# Fitting a minibinder to a Vibrio OmpA family protein

The surface this binder covers is formed mainly by two helices of an OmpA family protein from Vibrio, with loop residues at its edges. It mixes aliphatic and aromatic side chains with polar and charged ones. The binder, 85 residues long, meets it with its first and third helices.

Target sequence: VSDIYALLNIDNQFAVDSAEIHPKYMGHLAEAAYILRDHPNLSLVVTGHADATGTPDYNQKLAQARAEQVKRYLTVFGITSERVTTKSVGDNLPLYEGETSAVRLTNRRVSIEVISPNSDSDSSINRNPTAGGAL

Starting binder sequence: QSYYESARLLEKEYYALIAQINNAIRKAEKDPDKKKRLKDIRKRYKKHYKKASKRIKKEEDYDEVLIEAFDEAFDVLDEIKAILQ

All structures and outcomes here come from computation, not measurement. Each design makes one replacement in the binder and is compared with its parent, the best design so far.

## F74Y

I'm worried F74Y might wreck binding. Should I be?

Yes, binding is predicted to worsen greatly, so the starting design remains the parent. Binder F74, on helix 3, rests against target R72, Y73 and V76. With tyrosine, the binder cannot be placed reliably. The added hydroxyl may lack room or a hydrogen-bonding partner.

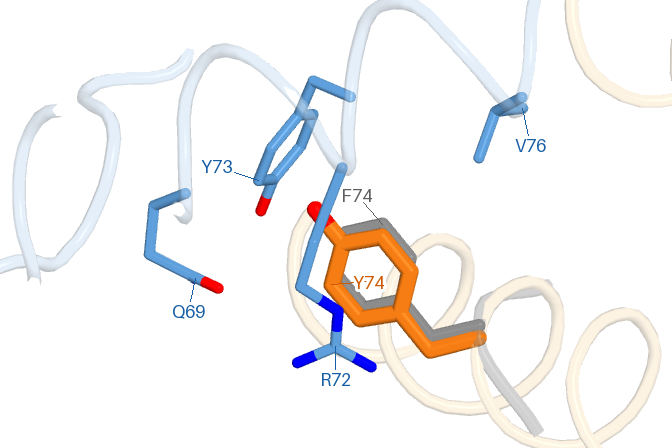
F74Y laid onto the parent's pose, with the old side chain gray, the new one orange, and target Q69, R72, Y73 and V76 blue. Here and below, any dashes link polar atoms that lie close in one sampled model; the text follows the consensus of the predictions, so the two can differ.

## Y15E

What is the expected binding outcome of Y15E?

Much improved binding is predicted, and this design becomes the parent. Neither residue at this helix 1 position keeps a steady hold on the target. Elsewhere, binder L17 gains contact with target V76, and binder I67 with target P23. Glutamate may act indirectly, by changing how the helices settle.

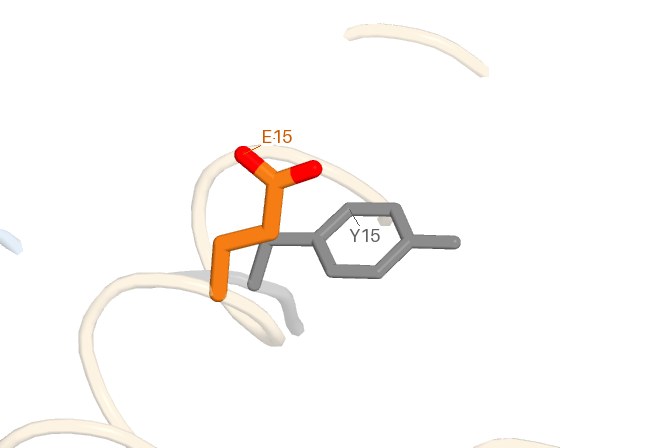
Y15E, with no target residue near enough to draw.

## Q20N

I need a binder at least as good as the parent. Does Q20N clear that bar?

No, it is predicted to fall far short, and glutamine stays. From helix 1, binder Q20 hydrogen-bonds to the backbone of target T75 and V76, whereas asparagine makes no lasting contact. It carries the same amide on a side chain one carbon shorter, so it probably cannot reach.

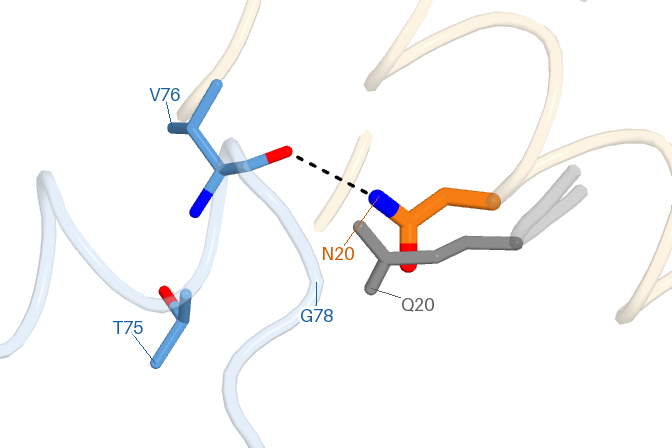
Q20N beside target T75, V76 and G78.

## Y49N

Should I expect Y49N to leave binding intact, or change it?

Expect it to leave binding about the same, so the parent is kept. Binder position 49 lies on helix 2, and neither tyrosine nor asparagine steadily engages the target, which may be why the change is tolerated.

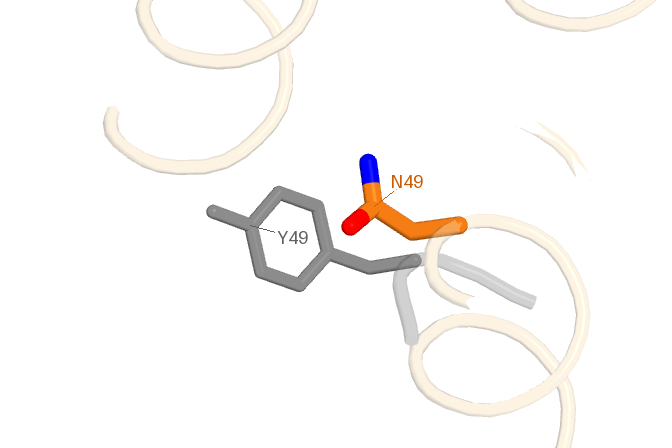
Y49N, with no target residue close enough to show.

## F74Y with Y15E present

I only have budget for variants that improve binding. Does F74Y qualify on this parent?

It doesn't; predicted binding drops sharply, and the replacement is discarded. Binder F74 still lies against target R72, Y73 and V76, and tyrosine again leaves the binding arrangement uncertain. The repeat suggests that the hydroxyl suits this site poorly with or without Y15E.

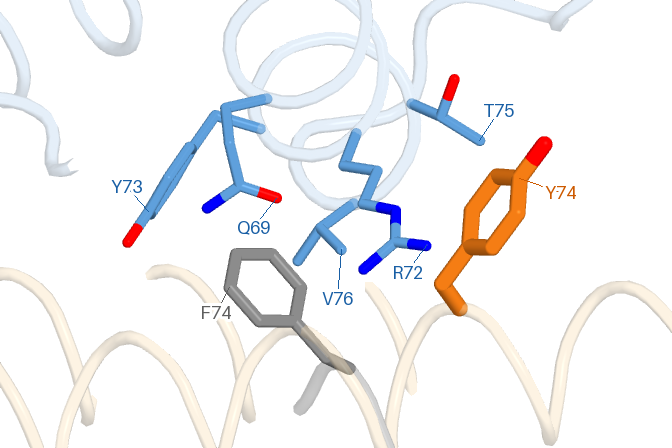
F74Y among target Q69, R72, Y73, T75 and V76.

## L77Q

Should I worry that L77Q might wreck binding?

Yes, much weaker binding is predicted, and leucine stays. Binder L77, on helix 3, sits against target T75 and V76. Glutamine still meets V76 and adds hydrogen bonds to the side chain and backbone of T75. These bonds may fail to repay the cost of stripping water from an amide where a nonpolar group fits.

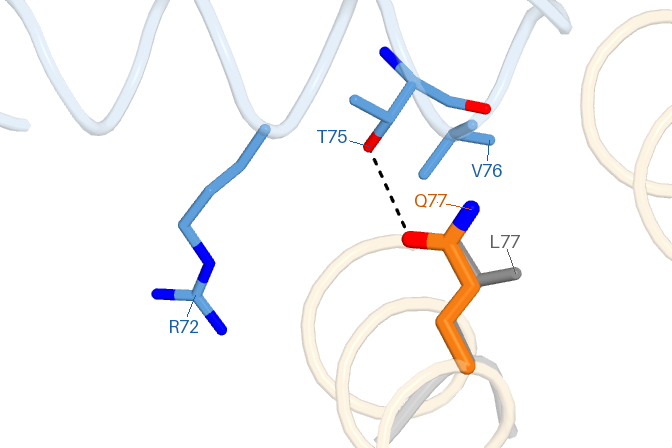
L77Q near target R72, T75 and V76.

## E13A

What is E13A expected to do to binding?

It is predicted to improve it, so the parent now carries Y15E and E13A. On helix 1, both glutamate and alanine only graze target V76 and F77. Binder L9, L17 and I67 lose steady contact with target G27, V76 and P23, respectively, so contacts do not explain the gain. Alanine may help by favoring the helix and removing a charge beside a nonpolar patch.

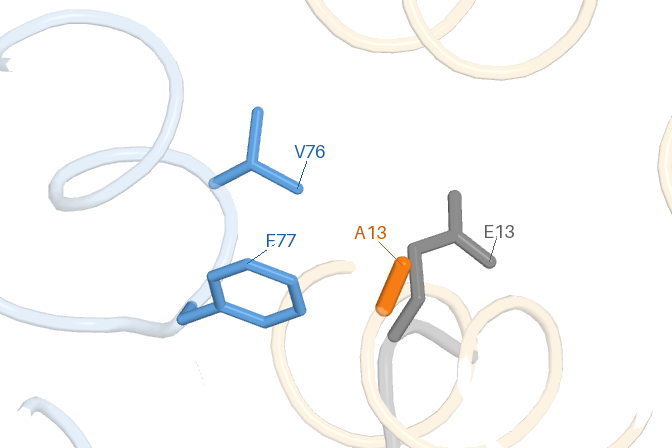
E13A next to target V76 and F77.

## Q20N with Y15E and E13A present

I need to at least match this parent. Does Q20N clear that bar?

No, its predicted binding falls short, and the parent stands. The hydrogen bonds from binder Q20 to the backbone of target T75 and V76 disappear again, supporting the idea that the amide needs glutamine's length.

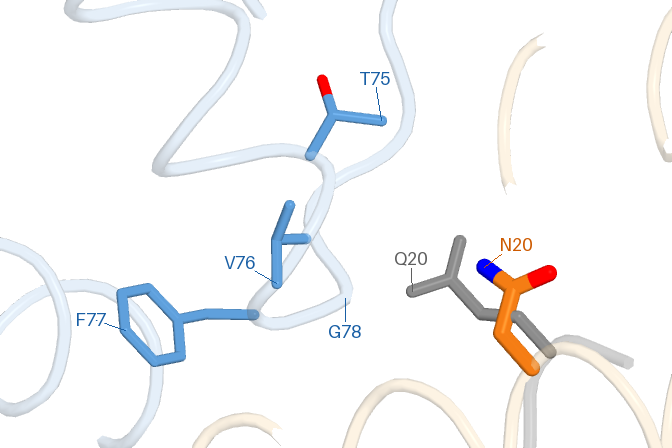
Q20N alongside target T75, V76, F77 and G78.

## A19S

Will A19S leave binding intact, or change it?

It leaves computed binding essentially intact and is not carried forward. Neither alanine nor serine at this helix 1 position contacts the target consistently, so the small added hydroxyl seems to have little to disturb.

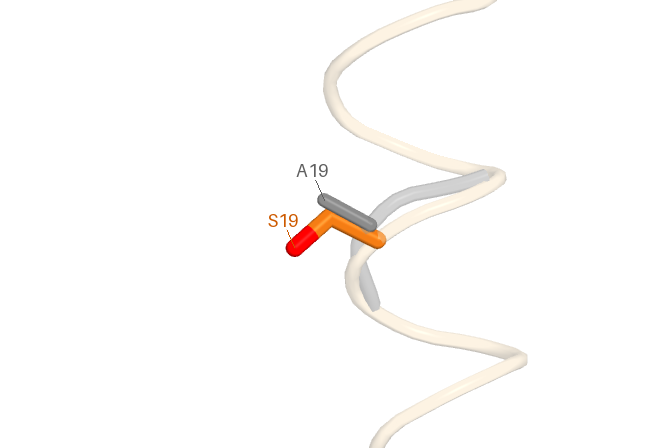
A19S, with no target residue within drawing distance.

## L9I

My budget covers only variants that improve binding. Does L9I qualify?

It doesn't; predicted binding is flat, and leucine stays. Binder L9, on helix 1, touches target M26 and F77. Isoleucine keeps M26 but trades F77 for target G27, while binder K12 picks up the F77 contact. A similarly sized aliphatic side chain appears to serve about as well.

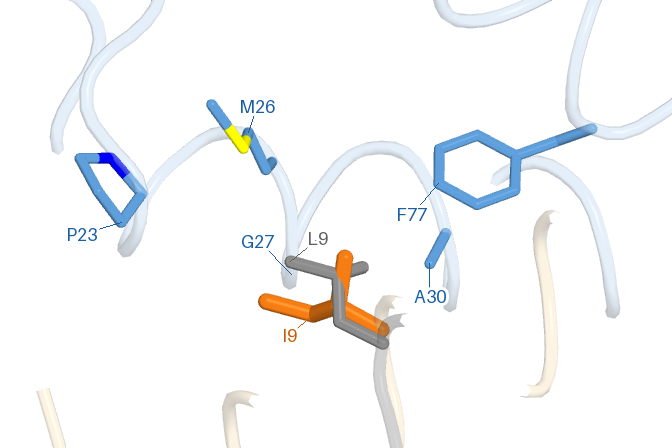
L9I facing target P23, M26, G27, A30 and F77.

## L9Y

I'm concerned that L9Y could ruin binding. Should I be?

Yes, a large loss is predicted, and the design is dropped. Tyrosine touches target G27 but gives up leucine's contacts with target M26 and F77. Binder K12 gains target F77, and binder R8 forms a salt bridge with target E31, yet these do not compensate. Since the tolerated isoleucine keeps M26, the bulky ring may hurt by losing that fit.

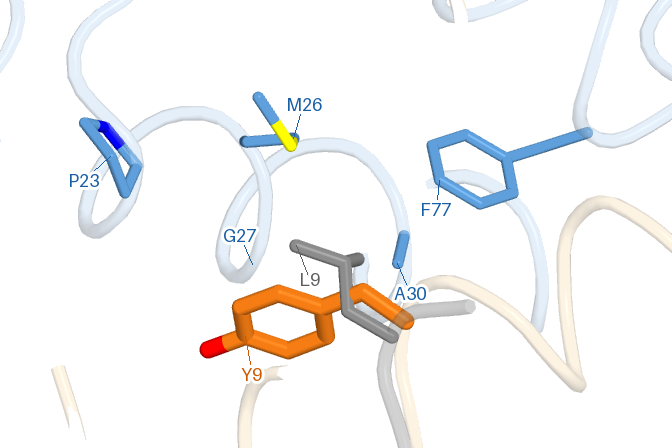
L9Y facing target P23, M26, G27, A30 and F77.

## A16G

What binding outcome is expected from A16G?

Greatly diminished binding is predicted, so alanine stays. The methyl of binder A16, on helix 1, presses against target F77, while glycine only brushes target V76. Binder L9 also loses F77, and binder Q20 loses its bond to the V76 backbone. New contacts from binder R8 to target E31 and binder K12 to F77 do not make up the difference. Glycine probably leaves a gap and may loosen the helix.

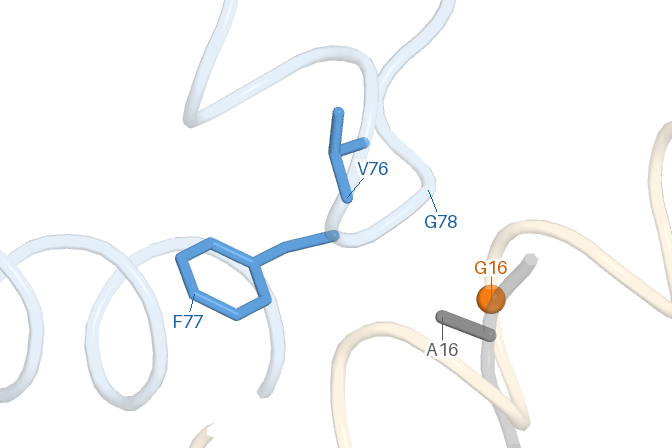
A16G beside target V76, F77 and G78.

## L17M

I need a design no worse than the parent. Does L17M clear that bar?

Yes, it roughly matches it in predicted binding, though the parent is retained. Binder L17, on helix 1, only skims target V76. Methionine, also nonpolar but more flexible, makes fuller contact with that valine without a clear benefit.

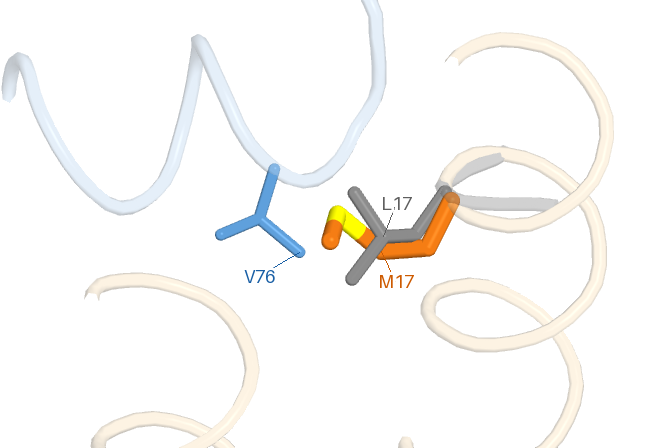
L17M next to target V76.

## K12L

Should I expect K12L to preserve binding, or change it?

Expect a large change for the worse, so lysine stays. Binder K12, on helix 1, has only glancing contact with target A30, E31 and F77, and leucine has none that persists. Such light contacts hardly explain the loss, although lysine's positive charge may be useful near the negative E31.

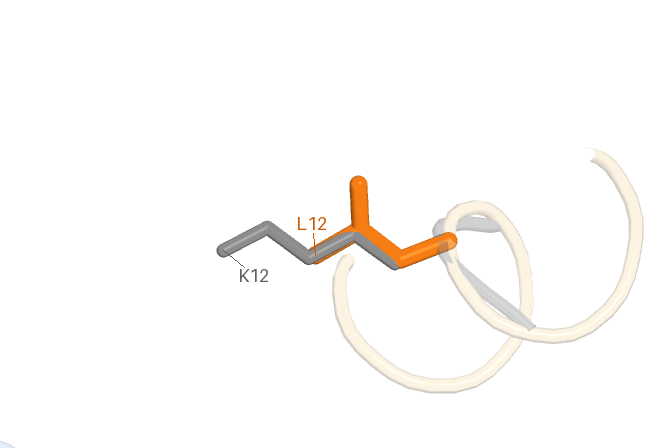
K12L, with the old binder laid onto the new pose and no target residue close enough to draw.

## F74Q

I can only pay for variants that improve binding. Does F74Q qualify?

It doesn't; modelled binding falls steeply, and the design is set aside. Glutamine keeps phenylalanine's contact with target R72 but loses target Y73 and V76, while binder L9 gains target G27. A slender polar side chain probably cannot replace the ring's broad nonpolar face.

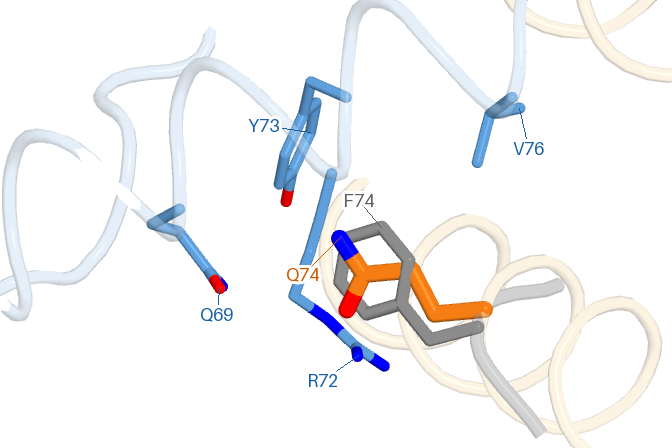
F74Q among target Q69, R72, Y73 and V76.

## L17K

Is there reason to fear that L17K will wreck binding?

Yes, binding is predicted to suffer badly, and the parent stands. Leucine lightly touches target V76, but the lysine design yields no dependable placement, so its contacts are unknown. Since methionine is tolerated, charge beside the valine is a likelier problem than length.

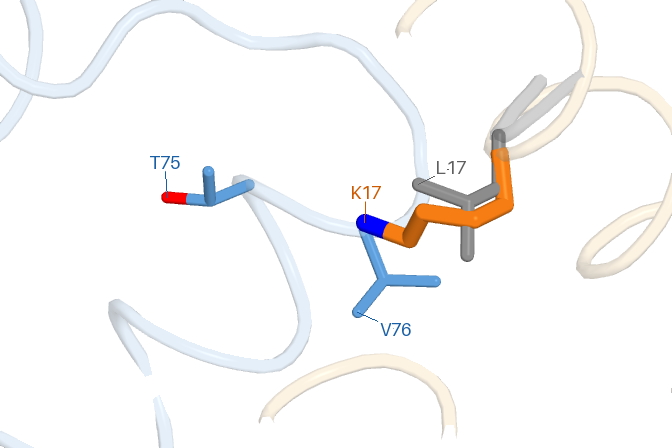
L17K laid onto the parent's pose, near target T75 and V76.

## L17V

What is the expected effect of L17V on binding?

Diminished binding is predicted, and leucine stays. Both side chains only graze target V76, so the contacts offer no explanation. Valine is shorter and less suited to helices than leucine or methionine, and either property could matter.

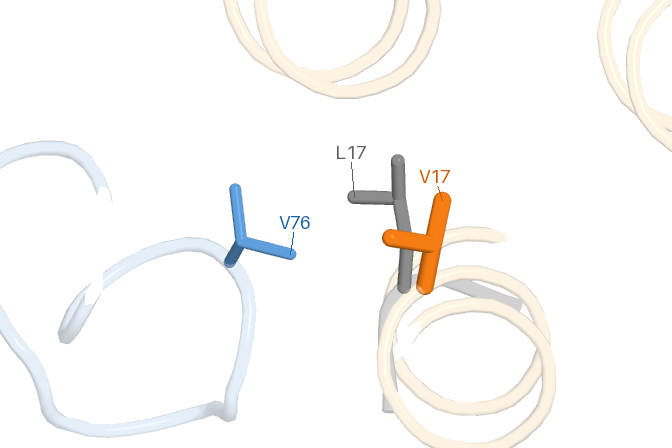
L17V beside target V76.

## F74W

I need binding at least as good as the parent's. Does F74W clear that bar?

No, it is predicted to fall far short and is not adopted. Tryptophan keeps the contacts with target R72, Y73 and V76 and adds a hydrogen bond to the R72 backbone. Elsewhere, binder K12 gains target A30, but binder L9 loses target F77. The larger ring may shift the binder's seating. With tyrosine and glutamine also faring poorly, the site appears to favor both the size and the nonpolar character of phenylalanine.

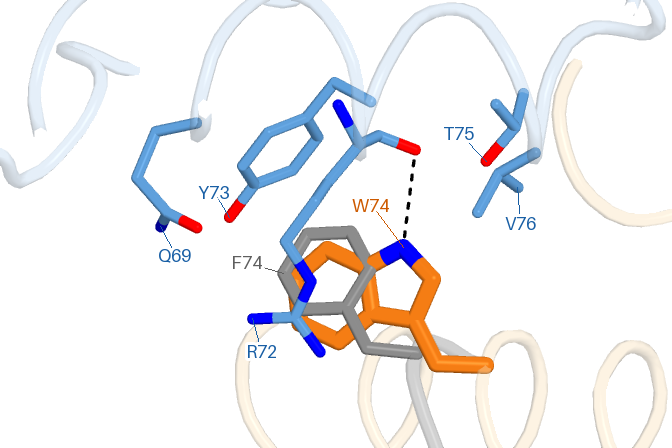
F74W among target Q69, R72, Y73, T75 and V76.

## What this target wants from a binder

The best design carries Y15E and E13A. It is predicted to bind far better than the start, and its interface is modelled with confidence.

Final binder sequence: QSYYESARLLEKAYEALIAQINNAIRKAEKDPDKKKRLKDIRKRYKKHYKKASKRIKKEEDYDEVLIEAFDEAFDVLDEIKAILQ

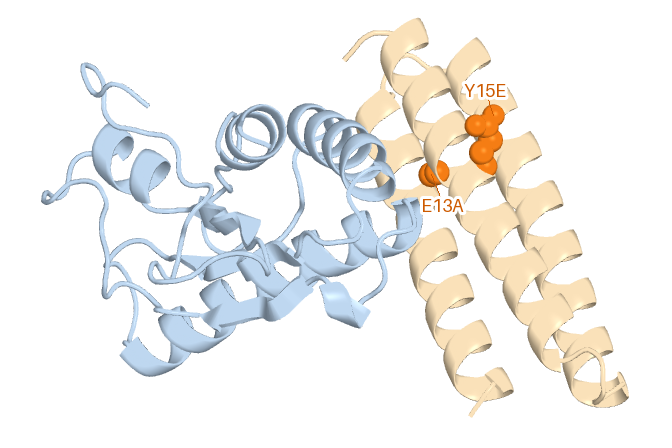
The whole final complex, with the target pale blue, the binder pale orange, and the side chains from E13A and Y15E as orange spheres.

The predictions favor a closely fitted nonpolar face over target M26, Y73, V76 and F77. On binder helix 3, F70 spans this patch and A73 meets target V76, while binder D63, L66 and I67 cover the edge at target E20 and P23; none of these positions is varied. Binder position 74 favors phenylalanine over tyrosine, glutamine or tryptophan, and position 77 favors leucine over glutamine.

On binder helix 1, the predictions favor leucine or isoleucine at 9, lysine at 12, alanine at 16, leucine or methionine at 17, and glutamine at 20, where it reaches the target backbone. Both gains, alanine at 13 and glutamate at 15, come from positions with little or no direct contact.

They argue against enlarging the side chains at binder positions 9 and 74, shortening those at 16, 17 and 20, removing the charge at 12, or placing polar groups at 17, 74 and 77. In these models, an added hydrogen bond or salt bridge does not rescue a design that disturbs the nonpolar fit.